A binder to this site on the Fido domain-containing protein had to meet two chemical demands at once: covering a largely hydrophobic helical surface edged with charged residues, and accommodating an N-terminal loop that offered both nonpolar side chains and polar backbone groups.

Target sequence: MLRIFIRMDIRKEDLLRINRGFGGGLRNDASLDFAFDKQEDKKIGPYKKLAYLLRAILVDHPFTDGNKRTAMFIVLAFSHGQDKRVDRELLLHQIVSIAKKNITDIRVISDRVKSAVK

Starting nanobody (VHH) sequence: EVQLVESGGGLVQPGGSLTLSCAASGFNISVFVVAWYRQAPGKKRELVAGIDIDGNTEYMDSVKGRFTISRDNAKNSVYLQMNSLRAEDTAVYYCATPPSAYAVARSGRGFALWGQGTLVTVSS

This is the structural model for those sequences.
Amino acid sequence: MLRIFIRMDIRKEDLLRINRGFGGGLRNDASLDFAFDKQEDKKIGPYKKLAYLLRAILVDHPFTDGNKRTAMFIVLAFSHGQDKRVDRELLLHQIVSIAKKNITDIRVISDRVKSAVK
Amino acid sequence: EVQLVESGGGLVQPGGSLTLSCAASGFNISVFVVAWYRQAPGKKRELVAGIDIDGNTEYMDSVKGRFTISRDNAKNSVYLQMNSLRAEDTAVYYCATPPSAYAVARSGRGFALWGQGTLVTVSS
Repeated sequence: MLRIFIRMDIRKEDLLRINRGFGGGLRNDASLDFAFDKQEDKKIGPYKKLAYLLRAILVDHPFTDGNKRTAMFIVLAFSHGQDKRVDRELLLHQIVSIAKKNITDIRVISDRVKSAVK
Repeated sequence: EVQLVESGGGLVQPGGSLTLSCAASGFNISVFVVAWYRQAPGKKRELVAGIDIDGNTEYMDSVKGRFTISRDNAKNSVYLQMNSLRAEDTAVYYCATPPSAYAVARSGRGFALWGQGTLVTVSS
């Protein structure tokens, strides 16, 4: 039965299904569990919540494949759900840079992603 | 490139028909709910129809019996067949996929991938 909510949040199961769509599989989910615990933290804002997901995906490499594409999907879905436009070229650059440089600082990740979201 | 692309919009007379397409690229649409939304000038975006991964559908009351949502997973696409079109159906139509297998948002709030929209004009 198709359910209608006021707002759609992302769950761990949804992230796993999205990554399987990119040909990946779960290698290690410890970093994902921590990132999803942060989604319930009412004291942090939406871009910091997003940054926790991105760090888990891009730096900790929980999936065997498709980590960057999974991250790209998540940021696009987050931004579109806020009625915001995305500079896709800049976003891809930031995603690749975060992964290559192993950027773990949540504020830095948040600011870099926010720069691609208008 | 991860995206949704709507097509099939155009100008049609009242009582006419159009088929809208929503094609996904860069990801597999078969494991997502897909929904059509529309936004008329000066109006809020509203949910028109949705289809879950098992083919269960929901429609807004004003389009029931006139519109049919369907999916073709082999073509990585979802369709909206619009029949008996009326002037009040004039809007930009968007397809969206929340990250869910079985749920949509009324207005697409929260996480949802959106297409760019396709314009439907119903005018004599």

Residues were numbered sequentially along each chain, without an antibody numbering scheme. The nanobody initially placed CDR1 against the helices, while CDR3 spanned helices and loop. Each candidate was built on the best design so far, called the reference, and compared with it. All structures and effects on binding were computational judgments of a predicted interface, and none was measured.

## Candidate 1

E58M and P99H on the binder sent predicted binding far below that of the starting reference. Binder E58 had rested against target L2, while P99 had contacted target I10 and made a backbone hydrogen bond to R17. The variant could not be placed reliably. Histidine may have fitted poorly in the compact proline's space, but either mutation could have been responsible.

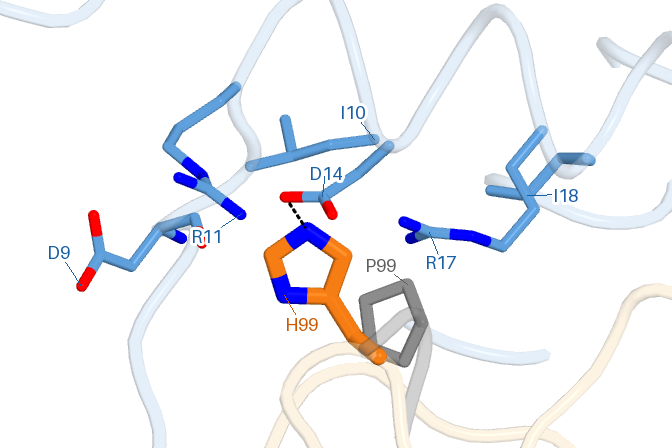
P99H near target I10, D14 and R17, with the old side chain gray, the new one orange and target residues blue. Dashes in these pictures mark polar contacts in a single prediction; the text counts only contacts that most of the models share.

## Candidate 2

For predicted binding to the target, P98S with G110Y was beneficial, and both were carried forward. Binder position 98 gave up its packing on target M8 and only grazed F73. Y110 lay against target M8 and G81, which glycine had scarcely reached, suggesting that the ring filled a space between loop and helix. Binder P99 also gained target F73, and binder R109 hydrogen-bonded to the target's G81 backbone.

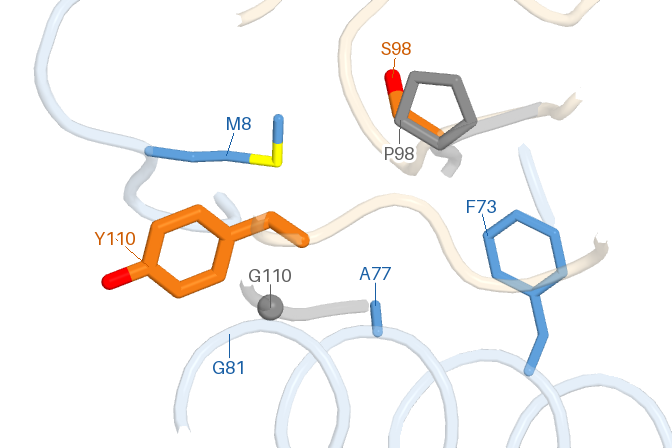
G110Y and P98S with target M8, F73, A77 and G81, the old binder superimposed on the new pose.

## Candidate 3

Against the target, the S100Q/R109Y form was predicted to perform worse than the reference. Binder S100 had contacted target M8, whereas glutamine merely brushed D14 and R17. Tyrosine at 109 lost the hydrogen bond and packing with target G81, perhaps because a rigid ring could not follow arginine's path to that backbone.

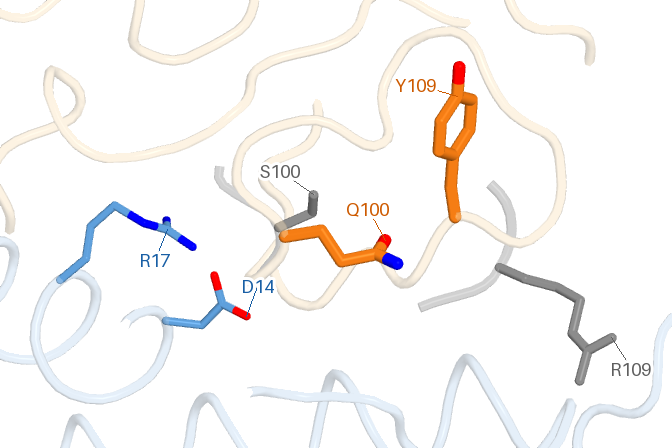
R109Y and S100Q with target D14 and R17, the old binder superimposed on the new pose.

## Candidate 4

The A101V/Y110R variant's modelled grip was far looser than before. Binder position 101 left target R17, and position 110 exchanged target M8 and G81 for I6 as the pose shifted. Arginine apparently failed to bridge loop and helix as tyrosine had, although the branched valine may also have contributed.

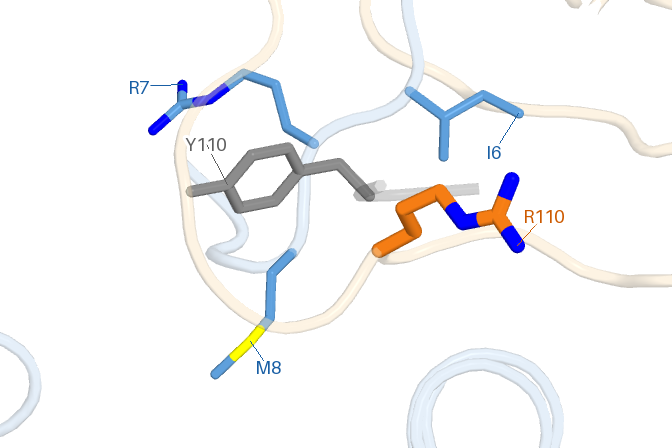
Y110R with target I6, R7 and M8, the old binder superimposed on the new pose.

## Candidate 5

With I51V, R106Y, R109T and Y110F on the binder, computed binding fell sharply. Positions 51, 106 and 110 made no stable contact in the altered pose, giving up a marginal touch on target L2 and packing on I4, M8 and G81. Threonine at 109, plausibly too short, lost the hydrogen bond to target G81.

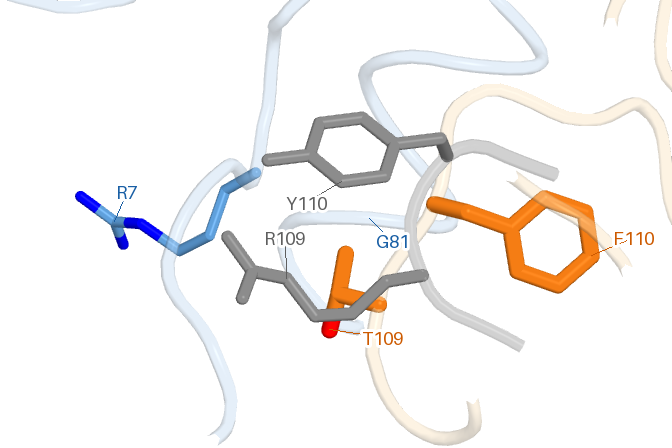
Y110F and R109T with target R7 and G81, the old binder superimposed on the new pose.

## Candidate 6

S100Y together with V104I benefited predicted binding, and this candidate became the reference. Binder position 100 moved from target M8 to D9, offering the loop a broad aromatic surface. However, I104 kept neither valine's backbone hydrogen bonds with target R3 and F5 nor its packing on I4. The contacts did not readily explain the gain.

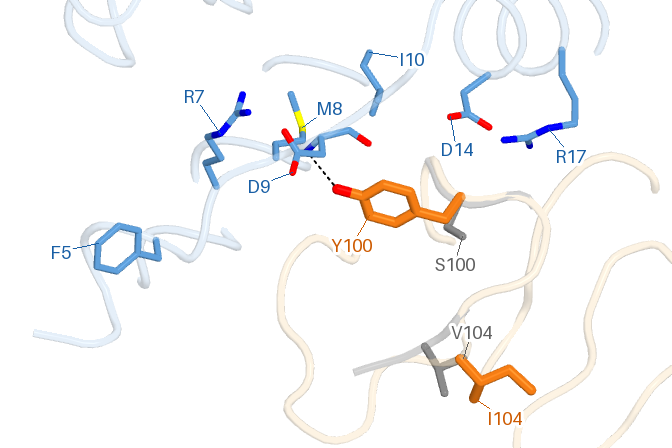
S100Y and V104I with target F5, M8, D9 and I10.

## Candidate 7

The form carrying N28P, Y100W, Y110R and A112L performed far worse than the reference in the prediction, and yielded no dependable pose. Binder N28 had paired its backbone with target G21, an arrangement that proline, lacking an amide hydrogen, could have disturbed. Leucine may have crowded the place of binder A112 against target F73, L76 and A77. Both loop-contacting tyrosines were also replaced, leaving the cause unresolved.

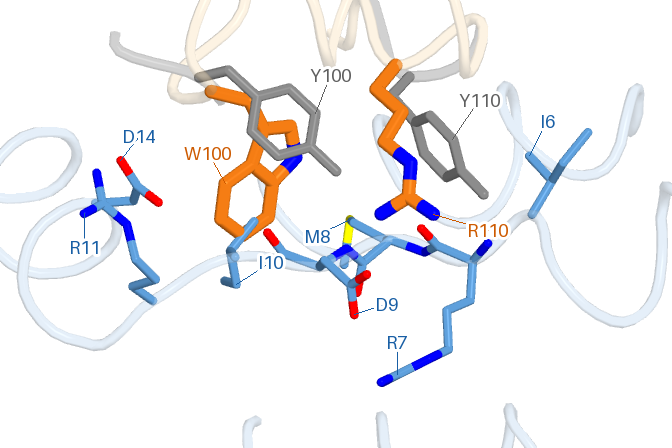
Y100W and Y110R with target I6, M8 and D9, the variant superimposed on the earlier pose.

## Candidate 8

The S98D/A101I variant's predicted hold was much looser than before. Binder S98 had lain just within reach of target F73, and A101 against target R17. Placing a carboxylate beside a hydrophobic surface could have been costly, as could isoleucine's bulk, but no trustworthy pose emerged to support either explanation.

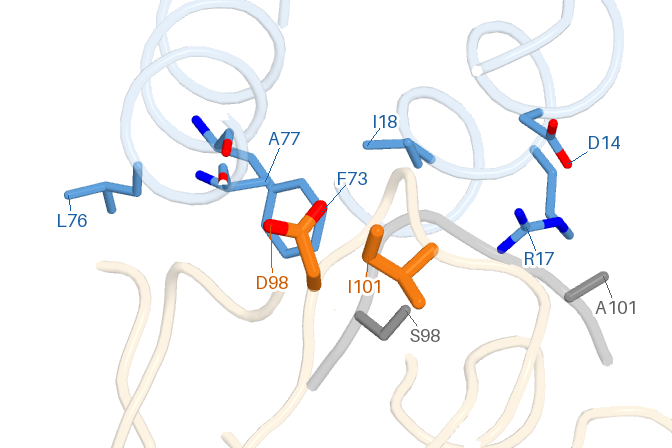
A101I and S98D with target R17, I18 and F73, the variant superimposed on the earlier pose.

## Candidate 9

S98T, Y100S, A101P and Y110G on the binder brought predicted binding down. T98 made only glancing contacts, and P101 preserved the packing on target R17. Position 100 traded target D9 for F5, while G110 lost the packing on target I6, M8 and G81. Removal of the two aromatic rings seemed the likeliest cause, though it was not tested separately.

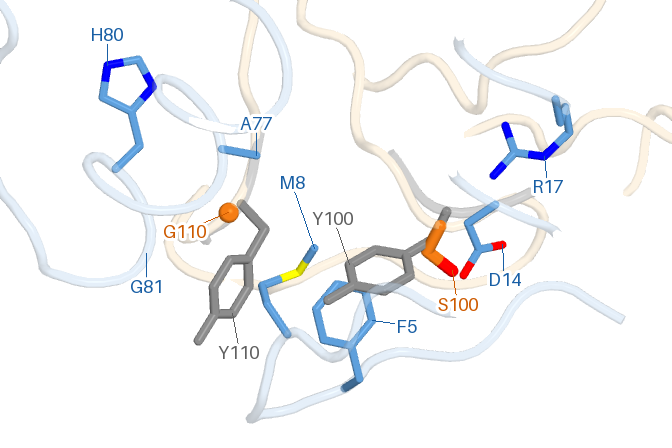
Y110G and Y100S with target F5, M8 and G81.

## Candidate 10

For modelled binding, the combination of F27Y, Y100R, R109N and Y110F was very harmful. Binder Y27 stayed on target F22. R100 formed a salt bridge with target D14 but approached the like-charged R11, and N109 lost arginine's links to target G81 and D83. Although F110 packed along target M8, D9, I10 and A77, the binder shifted and CDR1 lost backbone hydrogen bonds to target R17 and R69, possibly outweighing the local gains.

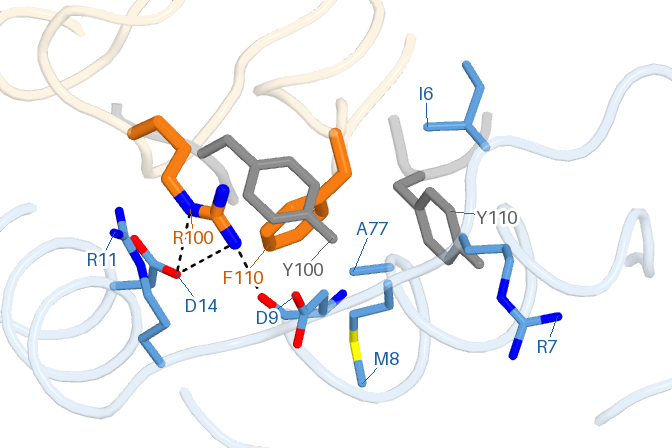
Y100R and Y110F with target M8, D9, R11 and D14.

## Candidate 11

Against the target, the F27Q/T97Y form was computed to fare far worse than the reference. Binder Q27 retained contact with target F22 and hydrogen-bonded to the I18 backbone, while Y97 lost threonine's faint contact with target F73. The pose changed, and contacts with target R69 disappeared. The new hydrogen bond seemingly could not offset removing one ring and accommodating another.

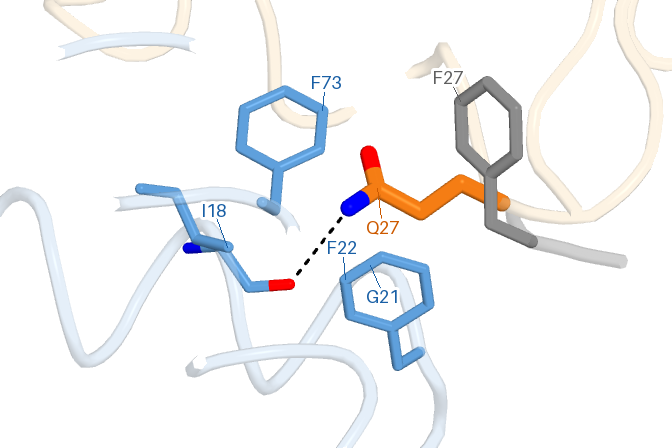
F27Q with target I18, G21, F22 and F73.

## Candidate 12

The F32W/Y110F variant's expected grip was far weaker than before. Binder F32 had sat among target I18, G21 and F73, and tryptophan extended this to R17 and F22. Yet the binder moved, its V31 let go of target R17, and F110 only skimmed target H80. The larger ring may have displaced its neighbours, or the missing hydroxyl at 110 may have mattered.

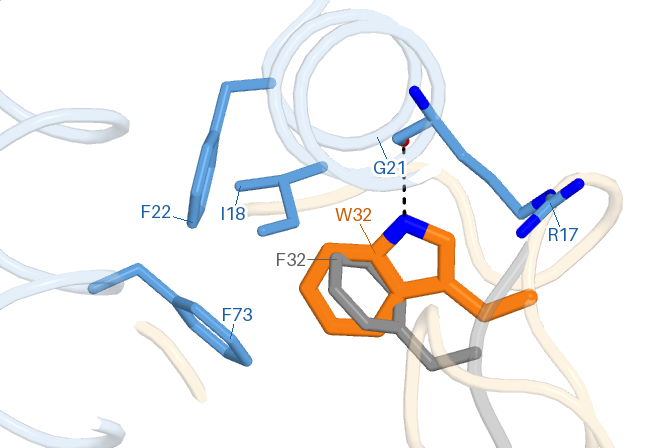
F32W with target R17, I18, G21, F22 and F73.

## Candidate 13

Placing Y100K and Y110R on the binder lowered predicted binding. Like arginine before it, K100 hydrogen-bonded to the target's D9 backbone and paired with D14, but lay close to R11, where repulsion may have offset the attraction. Binder R110 kept target G81 while losing I6 and M8.

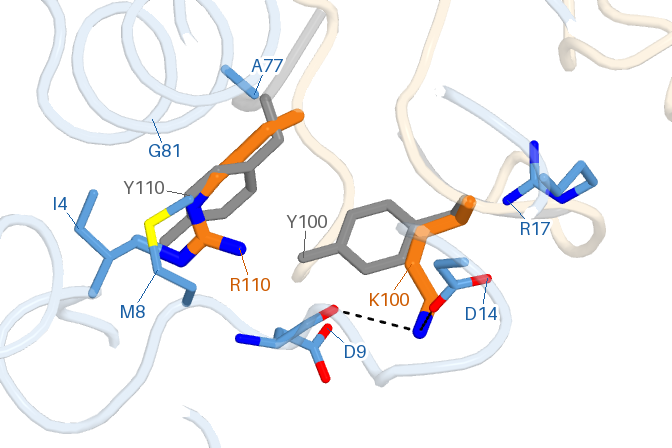
Y110R and Y100K with target M8, D9, D14 and G81.

## Candidate 14

V31D with A112Q was strongly detrimental to computed binding. Binder V31 had held target R17 through packing and a backbone hydrogen bond; aspartate, despite its complementary charge, settled against target G21 in a shifted pose. Q112 lost alanine's packing on target F73, L76 and A77 and its backbone bond to H80, consistent with limited room there.

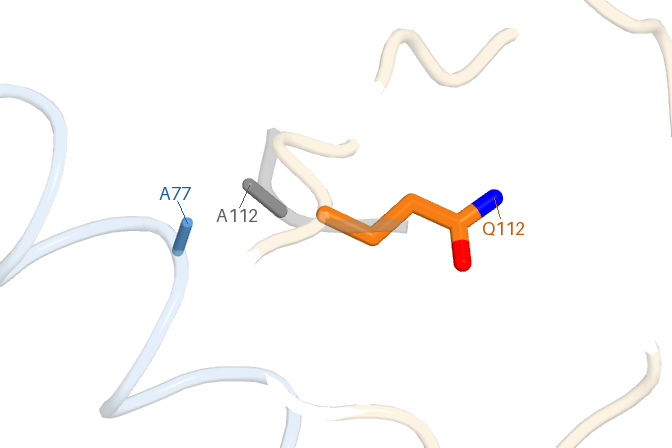
A112Q with target A77, the old binder superimposed on the new pose.

## Candidate 15

The form with A101P, A103G, A105S and R109K was predicted to outperform the reference, and replaced it. Binder P101 stayed on target R17, perhaps stiffening CDR3. Where neither alanine had made stable contact, G103 lightly touched the target's N-terminal loop and S105 met target F5. K109 rested on target G81 without arginine's hydrogen bond or its salt bridge to D83. Binder D52 and E58 gained contact with target M1, so fuller engagement of the loop may have explained the improvement.

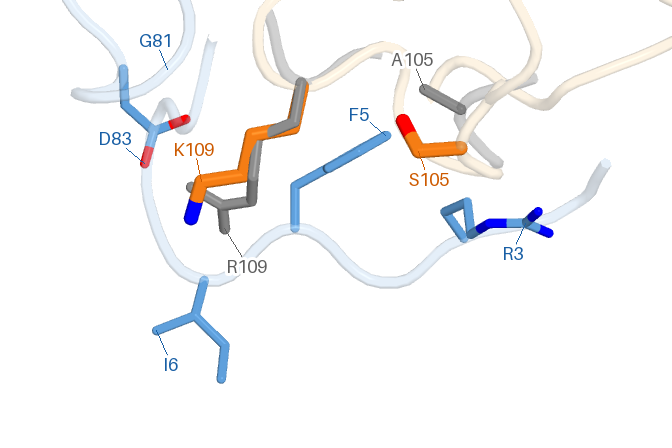
R109K and A105S with target F5, G81 and D83.

## Candidate 16

The F32V/T97I variant's modelled hold was much looser than before. Binder V32 lost phenylalanine's contacts with target I18, G21 and F73. Although binder F27 took up these contacts and I97 reached target F73, backbone hydrogen bonds to target R69 and R88 disappeared. Valine was probably too small to stand in for the ring.

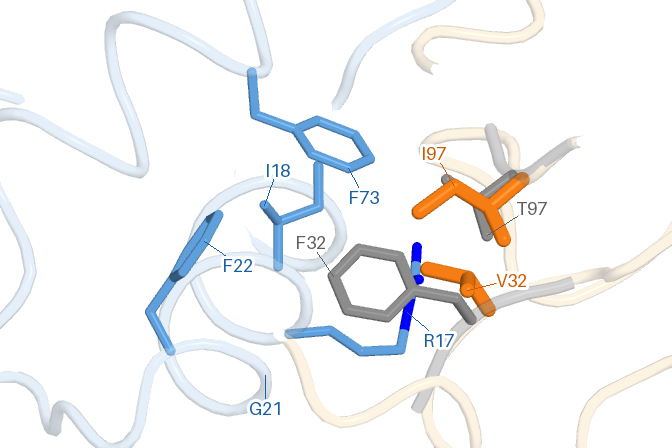
F32V and T97I with target R17, I18, G21 and F73.

## The resulting interface

Candidate 15 was the best design overall, with a confidently modelled interface and predicted binding far better than at the start. It carried P98S, S100Y, A101P, A103G, V104I, A105S, R109K and G110Y, all in CDR3.

Final sequence: EVQLVESGGGLVQPGGSLTLSCAASGFNISVFVVAWYRQAPGKKRELVAGIDIDGNTEYMDSVKGRFTISRDNAKNSVYLQMNSLRAEDTAVYYCATSPYPYGISRSGKYFALWGQGTLVTVSS

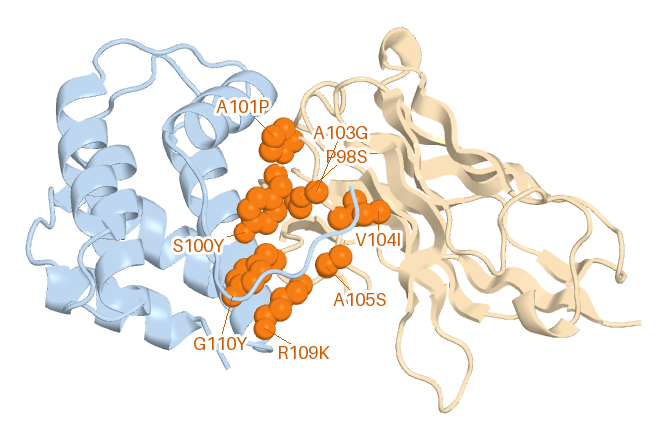
The final complex, with the target pale blue, the binder pale orange and side chains that differ from the start as orange spheres.

Because mutations always came in groups, the preferences of single positions remained inferences. On the helices, the predictions favored retaining closely fitted nonpolar binder residues: F27 against target F22, V31 against R17, F32 against I18, G21 and F73, and compact P99 and A112 against F73 and A77. Backbone hydrogen bonds to target R17, R69, H80 and R88 bordered this core.

Along the loop, they favored tyrosines at binder positions 100 and 110. In the final model both packed on target F5, and they hydrogen-bonded to the target's backbone at D9 and M8, respectively. Every candidate that replaced either tyrosine fared worse. Binder I104 paired its backbone with target M1 and R3, while a long, basic side chain at binder position 109 appeared to suit the area around target G81.

The predictions disfavored combinations that resized binder F32, enlarged P99 or A112, placed branched side chains at 101, or introduced charge at 31, 98, 100 or 110. They favored matched size, aromatic packing and backbone hydrogen bonding over added bulk or additional salt bridges.